A helix-borne tyrosine is the most distinctive residue of this site on ribosome-binding factor A. Hydrophobic residues follow it along the helix, and a short loop leads back to strands bearing charged and aromatic side chains. The binder was a 118-residue nanobody, numbered sequentially rather than by an antibody convention. All structures and binding outcomes described here came from computational prediction, not measurement.

Target sequence: MENQSTRQLKVGRELQRDLAEILRSRGMAAFGGAMITVSEVRVSADLSVAKVYVSIFPSEKQQAVMEQLKEENKRLRGELGRMVAKQLRIVPELDFYLDTTLDYAEHIEELLKK

Starting nanobody: QVQLVESGGGLVQPGGSLRLSCVDSRSDPSYYLMNWYRQAPGKERELVAALFPDQIKAYADSVKGRFTISRDNAKNTVYLQMRDLKPEDTAVYYCNLFDRFDPDLEPWGQGTQVTVSS

The predicted pose of the binder on its target:
């Protein structure tokens, strides 16, 4: 069984909450009217990199939002750093990934109704 | 690397039962969507059953009430219990999963043959 350490899980959950607040505070207009949910954050064992999984609605805006998150990466990391300065010695690098679980689930349900 | 191994197929008479097994080598059970597909000769592969997170289950109309999908996380195994089998259920059955952490990975097993004939 390959599991994240207790510290990785704790940090991941904290970063998930913080990043969700950062993205929510910018409002939907900042992302072209798209809704962004942070579905999970997985940190590396040395806590230097955070893989941030985001769900984006509607699906046609996914590519544009992912590009925007890449462009704003440094700014988002800076905001995160201010929020976690008391908890973490080093703010992890952010690496954004699209979570397509809901899109896949909808596809599966569509296939089953045919 | 994900490897799915199906087993439990065979030759049965109409009205019979079989239980298919799919061994999943992954150890993170909480966020997989697990599916059973089947493919009859000359036909496209079709989805027959899906197991969603939180044990929500869905079935194709053609098998609803006859097939049951289930999971034993302790054994990393997904089952397809087939009852009241009919000749049109004859196909190679495949299991498949969706991994949110590697969504481009679409692993397929070798399949297991189910033949329903008198």
């Amino acid at each position: 069984m390959e599991n994240q350490s207790t510290r990785q899980l704790k940090v991941g959950r904290e970063l998930q909450r913080d990043l969700a607040e950062i993205l929510r505070s910018r409002g939907m207009a900042a992302f072209g009217g798209a809704m962004i949910t942070v579905s999970e954050v997985r940190v590396s064992a040395d806590l230097s990199v955070a893989k941030v999984y985001v769900s984006i609605f509607p699906s046609e805006k996914q590519q544009a939002v992912m590009e925007q998150l890449k462009e704003e990466n440094k700014r988002l990391r800076g905001e995160l750093g201010r929020m976690v300065a008391k908890q973490l010695r080093i703010v992890p690098e952010l690496d954004f990934y699209l979570d397509t679980t809901l899109d896949y689930a909808e596809h599966i349900e569509e296939l089953l109704k045919k | 690397q994900v490897q799915l191994v199906e087993s439990g197929g065979g030759l049965v008479q109409p009205g019979g039962s079989l239980r298919l097994s799919c061994v999943d080598s992954r150890s993170d059970p909480s966020y997989y969507l697990m599916n059973w597909y089947r493919q009859a000769p000359g036909k496209e592969r079709e989805l027959v059953a899906a197991l969603f997170p939180d044990q929500i289950k869905a079935y194709a109309d053609s098998v609803k009430g006859r097939f049951t999908i289930s999971r034993d996380n302790a054994k990393n195994t997904v089952y397809l219990q087939m009852r009241d089998l009919k000749p049109e259920d004859t196909a190679v059955y495949y299991c498949n999963l969706f991994d949110r952490f590697d969504p481009d990975l679409e692993p397929w097993g070798q399949g297991t043959q189910v033949t329903v004939s008198s």

In the starting model, the target's Tyr104 lay against binder Leu33 and Phe98 and formed hydrogen bonds with binder Asn35 and Asn96. The nanobody's Leu47 and Phe52 covered the helix farther along, while CDR3 reached the strands. Each step was compared with the working design, the best sequence up to that point.

## Step 1: F98Y/R100P/F101R

Three CDR3 residues were mutated together. Binder Phe98 had touched target Thr101 and Tyr104, Arg100 had formed salt bridges with target Glu40 and Asp99, and Phe101 had rested on target Glu40, Arg42 and Tyr53. The combination was predicted to improve binding and became the working design.

Tyr98 stayed against target Tyr104 and added a hydrogen bond to target Thr100. Pro100 fitted against target Thr100 and Thr101, hydrogen-bonding to the former through its backbone, while Arg101 took over the salt bridges and leaned on target Glu40 and Tyr53. Gaining bonds to the loop while keeping the charge pairing may explain the result, although no single mutation can be credited.

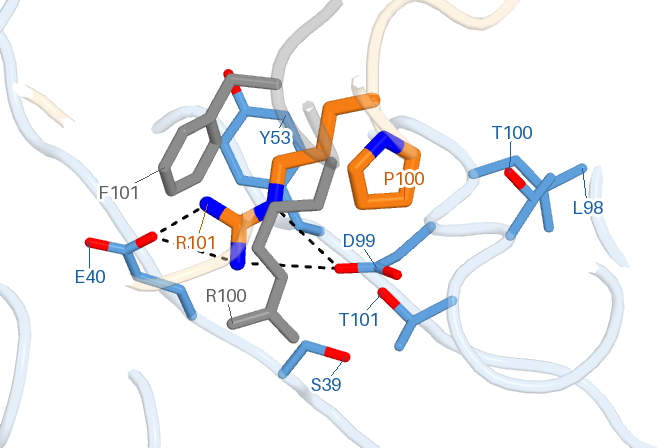
F101R and R100P, with old side chains in gray, new ones in orange, and target residues including Glu40, Tyr53, Asp99 and Thr100 in blue. Dashes in these pictures mark polar contacts in a single prediction; some don't hold up in repeat predictions, and the text doesn't count them.

## Step 2: R101I

Binder Arg101, which paired with target Glu40 and Asp99 and touched Tyr53, was replaced by isoleucine. This mutation was predicted to be severely damaging and was discarded. The nanobody could no longer be placed reliably on the target. A short, branched hydrocarbon probably offered too little reach and no polar partner for the acidic groups.

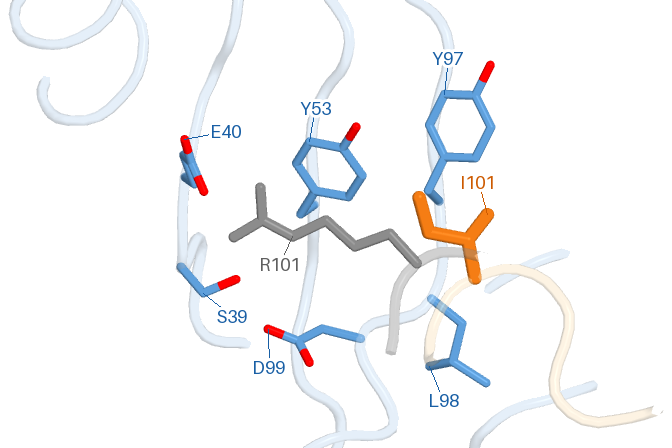
R101I beside target Glu40, Tyr53 and Asp99.

## Step 3: A58L

Ala58 in CDR2 only grazed target Leu112 before its mutation to leucine. The larger residue was predicted to be tolerated, without clear benefit, so alanine was kept. Leu58 made fuller contact with target Leu112 and binder Ala50 met target Ile108, but binder Arg101 came close to the like-charged target Arg42. These effects may have offset each other, or extra contact at this edge may matter little.

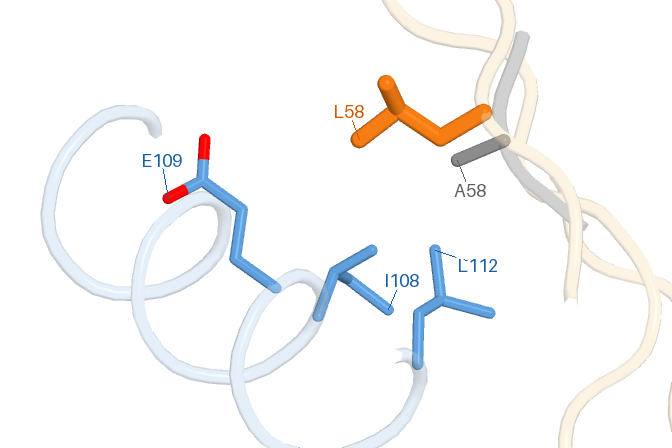
A58L near target Ile108, Glu109 and Leu112.

## Step 4: R101Y

Tyrosine was substituted for binder Arg101, the partner of target Glu40, Tyr53 and Asp99. The variant outperformed the working design in silico and replaced it. Tyr101 spread across target Ser39, Glu40, Arg42, Tyr53 and Asp99 and hydrogen-bonded to Glu40. A broad ring with a polar tip apparently suited this mixed surface better than salt bridges did, and it brought no positive charge near target Arg42.

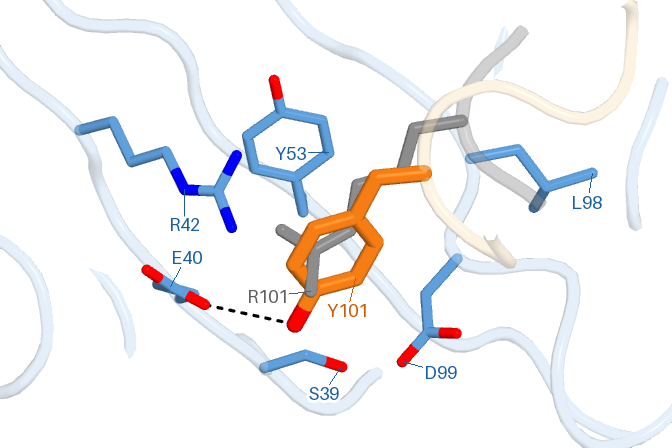
R101Y among target Ser39, Glu40, Arg42, Tyr53 and Asp99.

## Step 5: N35S

Asn35 in CDR1, a hydrogen-bond partner of target Tyr104, was shortened to serine. Predicted binding was essentially unchanged, and the working design retained asparagine. Ser35 lost the bond and only brushed the tyrosine, suggesting that this bond contributed little.

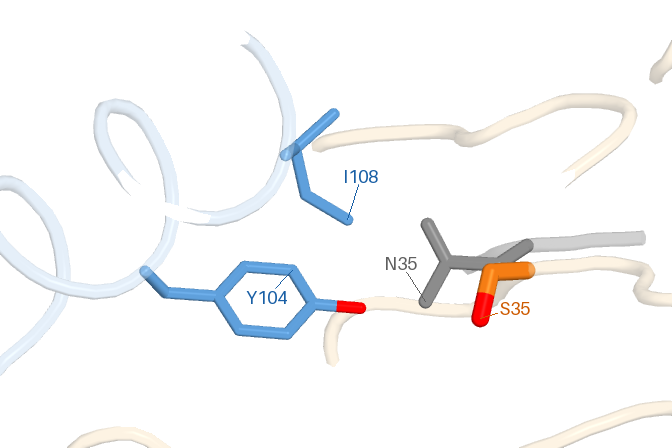
N35S with target Tyr104 and Ile108.

## Step 6: Y101F

This mutation removed the hydroxyl of binder Tyr101, which lay across the strand surface and hydrogen-bonded to target Glu40. It was predicted to destabilize the complex and was not carried forward. Phe101 touched the same target residues, and binder Tyr31 gained contact with target Arg42, but the hydrogen bond disappeared. The hydroxyl therefore seemed to add something that the ring alone could not supply beside acidic side chains.

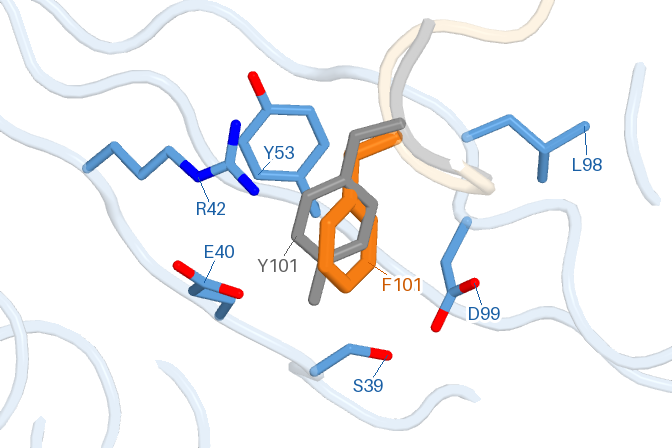
Y101F facing target Glu40, Arg42, Tyr53 and Asp99.

## Step 7: L33N

Leu33 in CDR1 rested against target Tyr104 and was mutated to asparagine. The exchange was predicted to be advantageous and entered the working design. Asn33 touched the same tyrosine, while binder Tyr101 lost contact with target Ser39. These contacts did not explain the gain, although the result suggested that the position need not be hydrophobic.

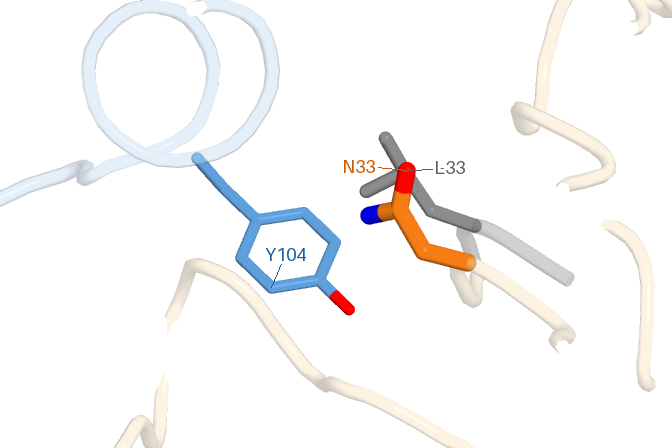
L33N next to target Tyr104.

## Step 8: N33W/P100N/P103H

Before these mutations, binder Asn33 contacted target Tyr104, Pro100 was hydrogen-bonded to the target loop, and Pro103 lightly touched target Thr100. Together they were predicted to impair binding severely and were rejected. No dependable arrangement of the complex emerged. Tryptophan may have crowded target Tyr104, and removing two prolines may have loosened CDR3, but these possibilities could not be separated.

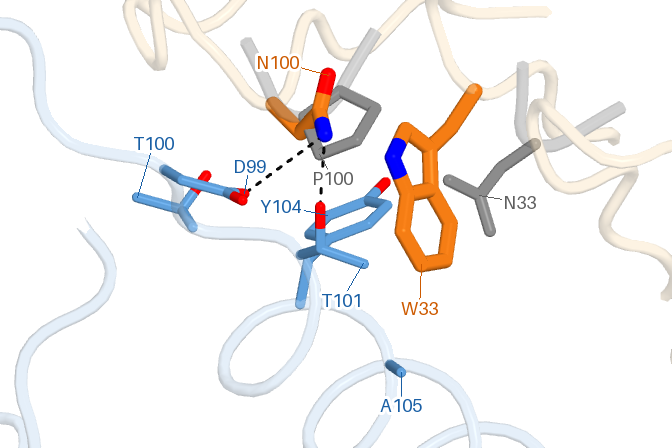
P100N and N33W around target Thr100, Thr101 and Tyr104.

## Step 9: Y101R

Binder Tyr101 was returned to arginine. In the current model it covered target Glu40, Arg42, Tyr53 and Asp99, though without a steady hydrogen bond. The reversion underperformed in silico, and tyrosine stayed. Arg101 restored the salt bridges to target Glu40 and Asp99 and touched Tyr53, but not Arg42. As in step 4, the ring's wider coverage appeared to be worth more than charge pairing.

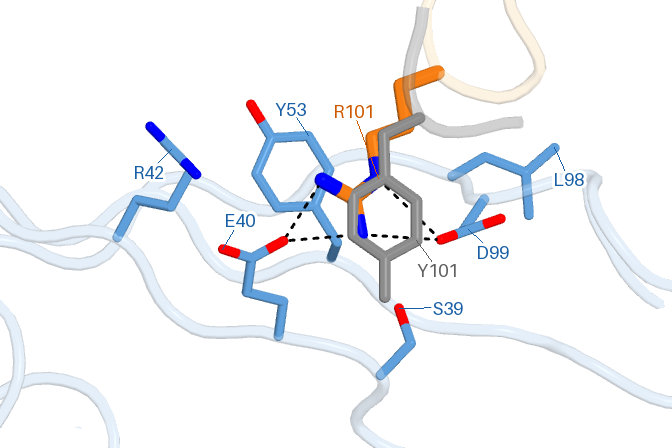
Y101R alongside target Glu40, Arg42, Tyr53 and Asp99.

## Step 10: Y98M

Methionine replaced binder Tyr98, which bridged two parts of the target by touching Tyr104 and hydrogen-bonding to Thr100. The mutation was predicted to impair binding and was dropped. Met98 still reached target Tyr104 but made no bond to the loop. The missing hydroxyl, and perhaps the loss of a rigid ring, probably accounted for the decline.

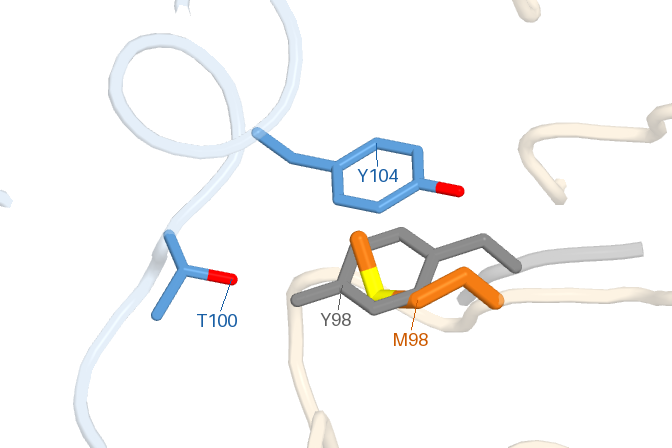
Y98M with target Thr100 and Tyr104.

## Step 11: F52I/Y101H

Two aromatic residues of the binder were mutated: Phe52 in CDR2, which lay on target Ala105 and Ile108, and Tyr101, which covered the strand surface. The pair was predicted to destabilize the complex strongly and was set aside. The model gave no trustworthy binding position. Smaller side chains may have loosened the hold on both helix and strands, but neither mutation was tested alone.

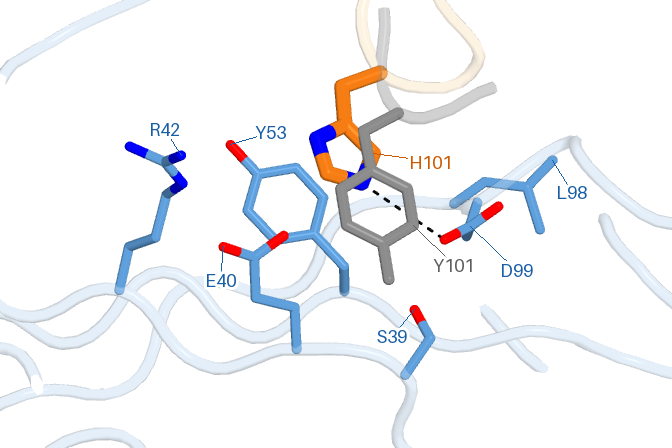
Y101H near target Glu40, Arg42, Tyr53 and Asp99.

## Step 12: Y31N/Q55G

Tyr31 in CDR1 touched the target's N-terminal Met1, whereas Gln55 in CDR2 had no persistent target contact. Mutating both was predicted to stabilize the complex, and this variant became the working design. Asn31 only skimmed target Met1, and Gly55 likewise made no lasting contact. Direct contacts did not account for the improvement. An effect on loop shape was possible, since asparagine and glycine both suit turns, but it could not be assigned to either mutation.

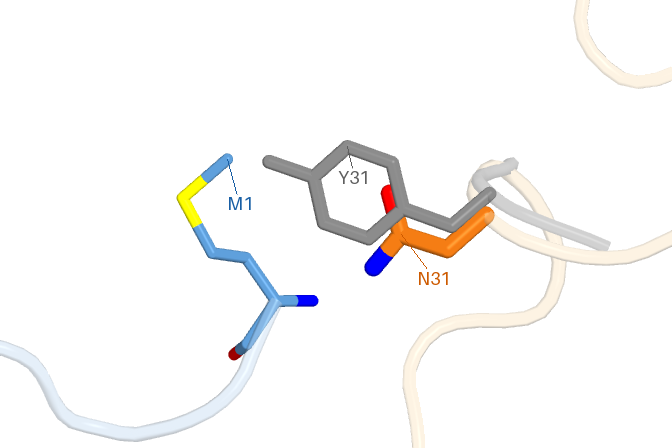
Y31N beside target Met1.

## Step 13: N33I/Y98V/P100G

This step mutated binder Asn33 and Tyr98, both against target Tyr104, and Pro100, which rested on target Thr100 and Thr101. Tyr98 and Pro100 also hydrogen-bonded to target Thr100. The triple mutant underperformed by a wide margin in silico and was not retained.

Ile33 and Val98 still touched target Tyr104, and binder Asn31 gained a hydrogen bond to target Thr101. However, Val98 could not bond to target Thr100, and Gly100 kept the backbone hydrogen bonds but lost the proline's close fit. A looser grip on the loop was a plausible cause, although the individual contributions were unresolved.

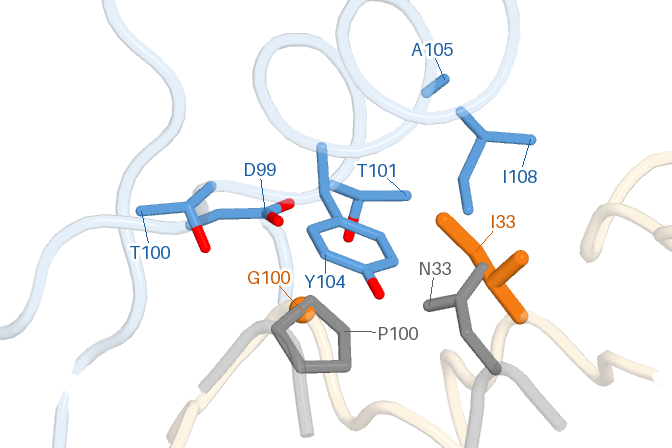
P100G and N33I with target Thr100, Thr101 and Tyr104.

## Step 14: Y101A

Binder Tyr101, now modelled with its hydrogen bond to target Glu40 as well as contacts with Arg42, Tyr53 and Asp99, was trimmed to alanine. The truncation was predicted to be highly damaging, so tyrosine remained. No reliable bound structure was obtained, suggesting that a large side chain here anchored CDR3 to the strands.

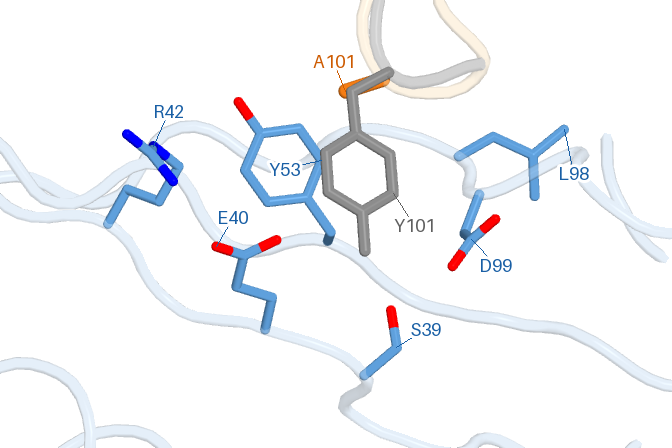
Y101A opposite target Glu40, Arg42, Tyr53 and Asp99.

## Step 15: Y101R

Arginine was again substituted for binder Tyr101 and its contacts with target Glu40, Arg42, Tyr53 and Asp99, this time in the design carrying Y31N/Q55G. It was predicted to impair binding sharply and was rejected. Arg101 formed salt bridges with target Glu40 and Asp99 and lay against Tyr53 and Asp99, leaving Arg42 uncovered. Narrower coverage was again a likely cause, though the contacts did not clearly explain why the penalty exceeded that in step 9.

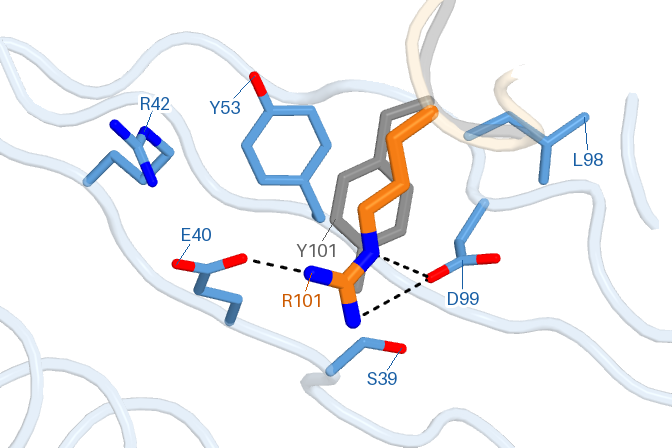
Y101R set against target Glu40, Arg42, Tyr53 and Asp99.

## Step 16: N35F/P100Q

Binder Asn35 had hydrogen-bonded to target Tyr104, and Pro100 had fitted against target Thr100 and Thr101. Their joint mutation was predicted to destabilize the complex severely and was discarded. The nanobody's position on the target became uncertain. Since serine had been tolerated at position 35, crowding by phenylalanine seemed a likelier cause than the lost hydrogen bond, but removal of the proline could equally have been responsible.

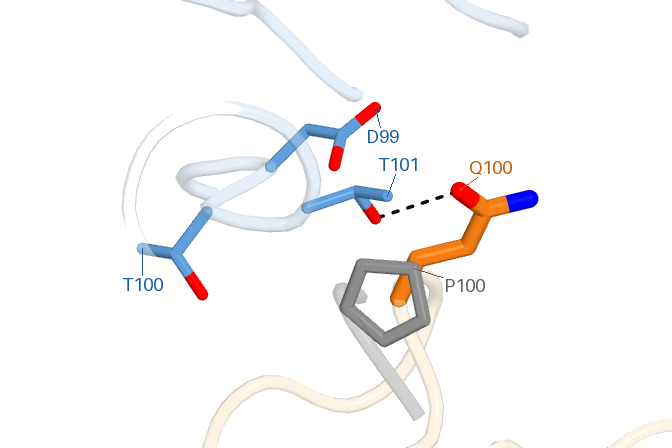
P100Q by target Asp99, Thr100 and Thr101.

## Step 17: E106R

Glu106 in CDR3, in marginal contact with target Tyr104, was mutated to arginine. The charge reversal underperformed in silico and was not adopted. Arg106 only grazed target Thr100, and binder Phe52 gained contact with target Tyr104, but binder Tyr101 lost its hydrogen bond to target Glu40. The mutation may have acted indirectly by shifting CDR3.

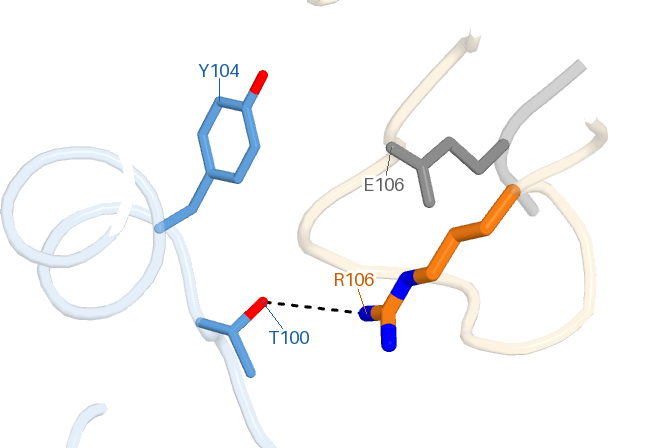
E106R near target Thr100 and Tyr104.

## The final design

The best design was the one from step 12, carrying Y31N/L33N/Q55G/F98Y/R100P/F101Y relative to the start. It far outperformed the starting nanobody in silico, although its predicted interface was only moderately confident.

Final sequence: QVQLVESGGGLVQPGGSLRLSCVDSRSDPSNYNMNWYRQAPGKERELVAALFPDGIKAYADSVKGRFTISRDNAKNTVYLQMRDLKPEDTAVYYCNLYDPYDPDLEPWGQGTQVTVSS

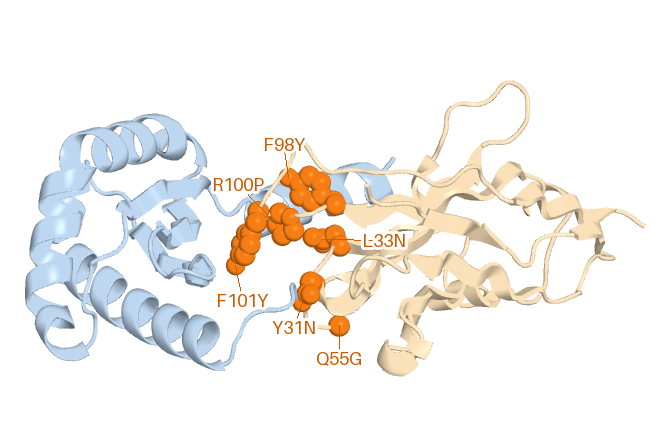
The whole final complex, with the target in pale blue, the binder in pale orange, and side chains that differ from the start as orange spheres.

## What the predictions favored

The clearest preference was at binder position 101, facing target Glu40, Arg42, Tyr53 and Asp99. The predictions favored tyrosine, with a broad ring and a hydroxyl able to bond to Glu40. Phenylalanine and arginine did less well, and isoleucine and alanine were strongly disfavored.

At the target loop, tyrosine was preferred at binder position 98, where it linked target Thr100 and Tyr104. Proline at binder position 100 supplied a close fit and backbone hydrogen bonds. Every variant that replaced this proline fared much worse in silico, though always alongside other mutations.

Around target Tyr104, the predictions favored asparagine over leucine at binder position 33 and accepted asparagine or serine at 35. Large aromatics at these positions appeared only in strongly disfavored combinations. Farther along the helix, the hydrophobic binder residues Leu47 and Phe52 covered target Ala105, Ile108, Leu111 and Leu112, and added bulk at binder position 58 brought no predicted gain. Overall, the predictions favored keeping this hydrophobic cover and the Tyr98, Pro100 and Tyr101 arrangement in CDR3, while avoiding arginine at binder positions 101 and 106.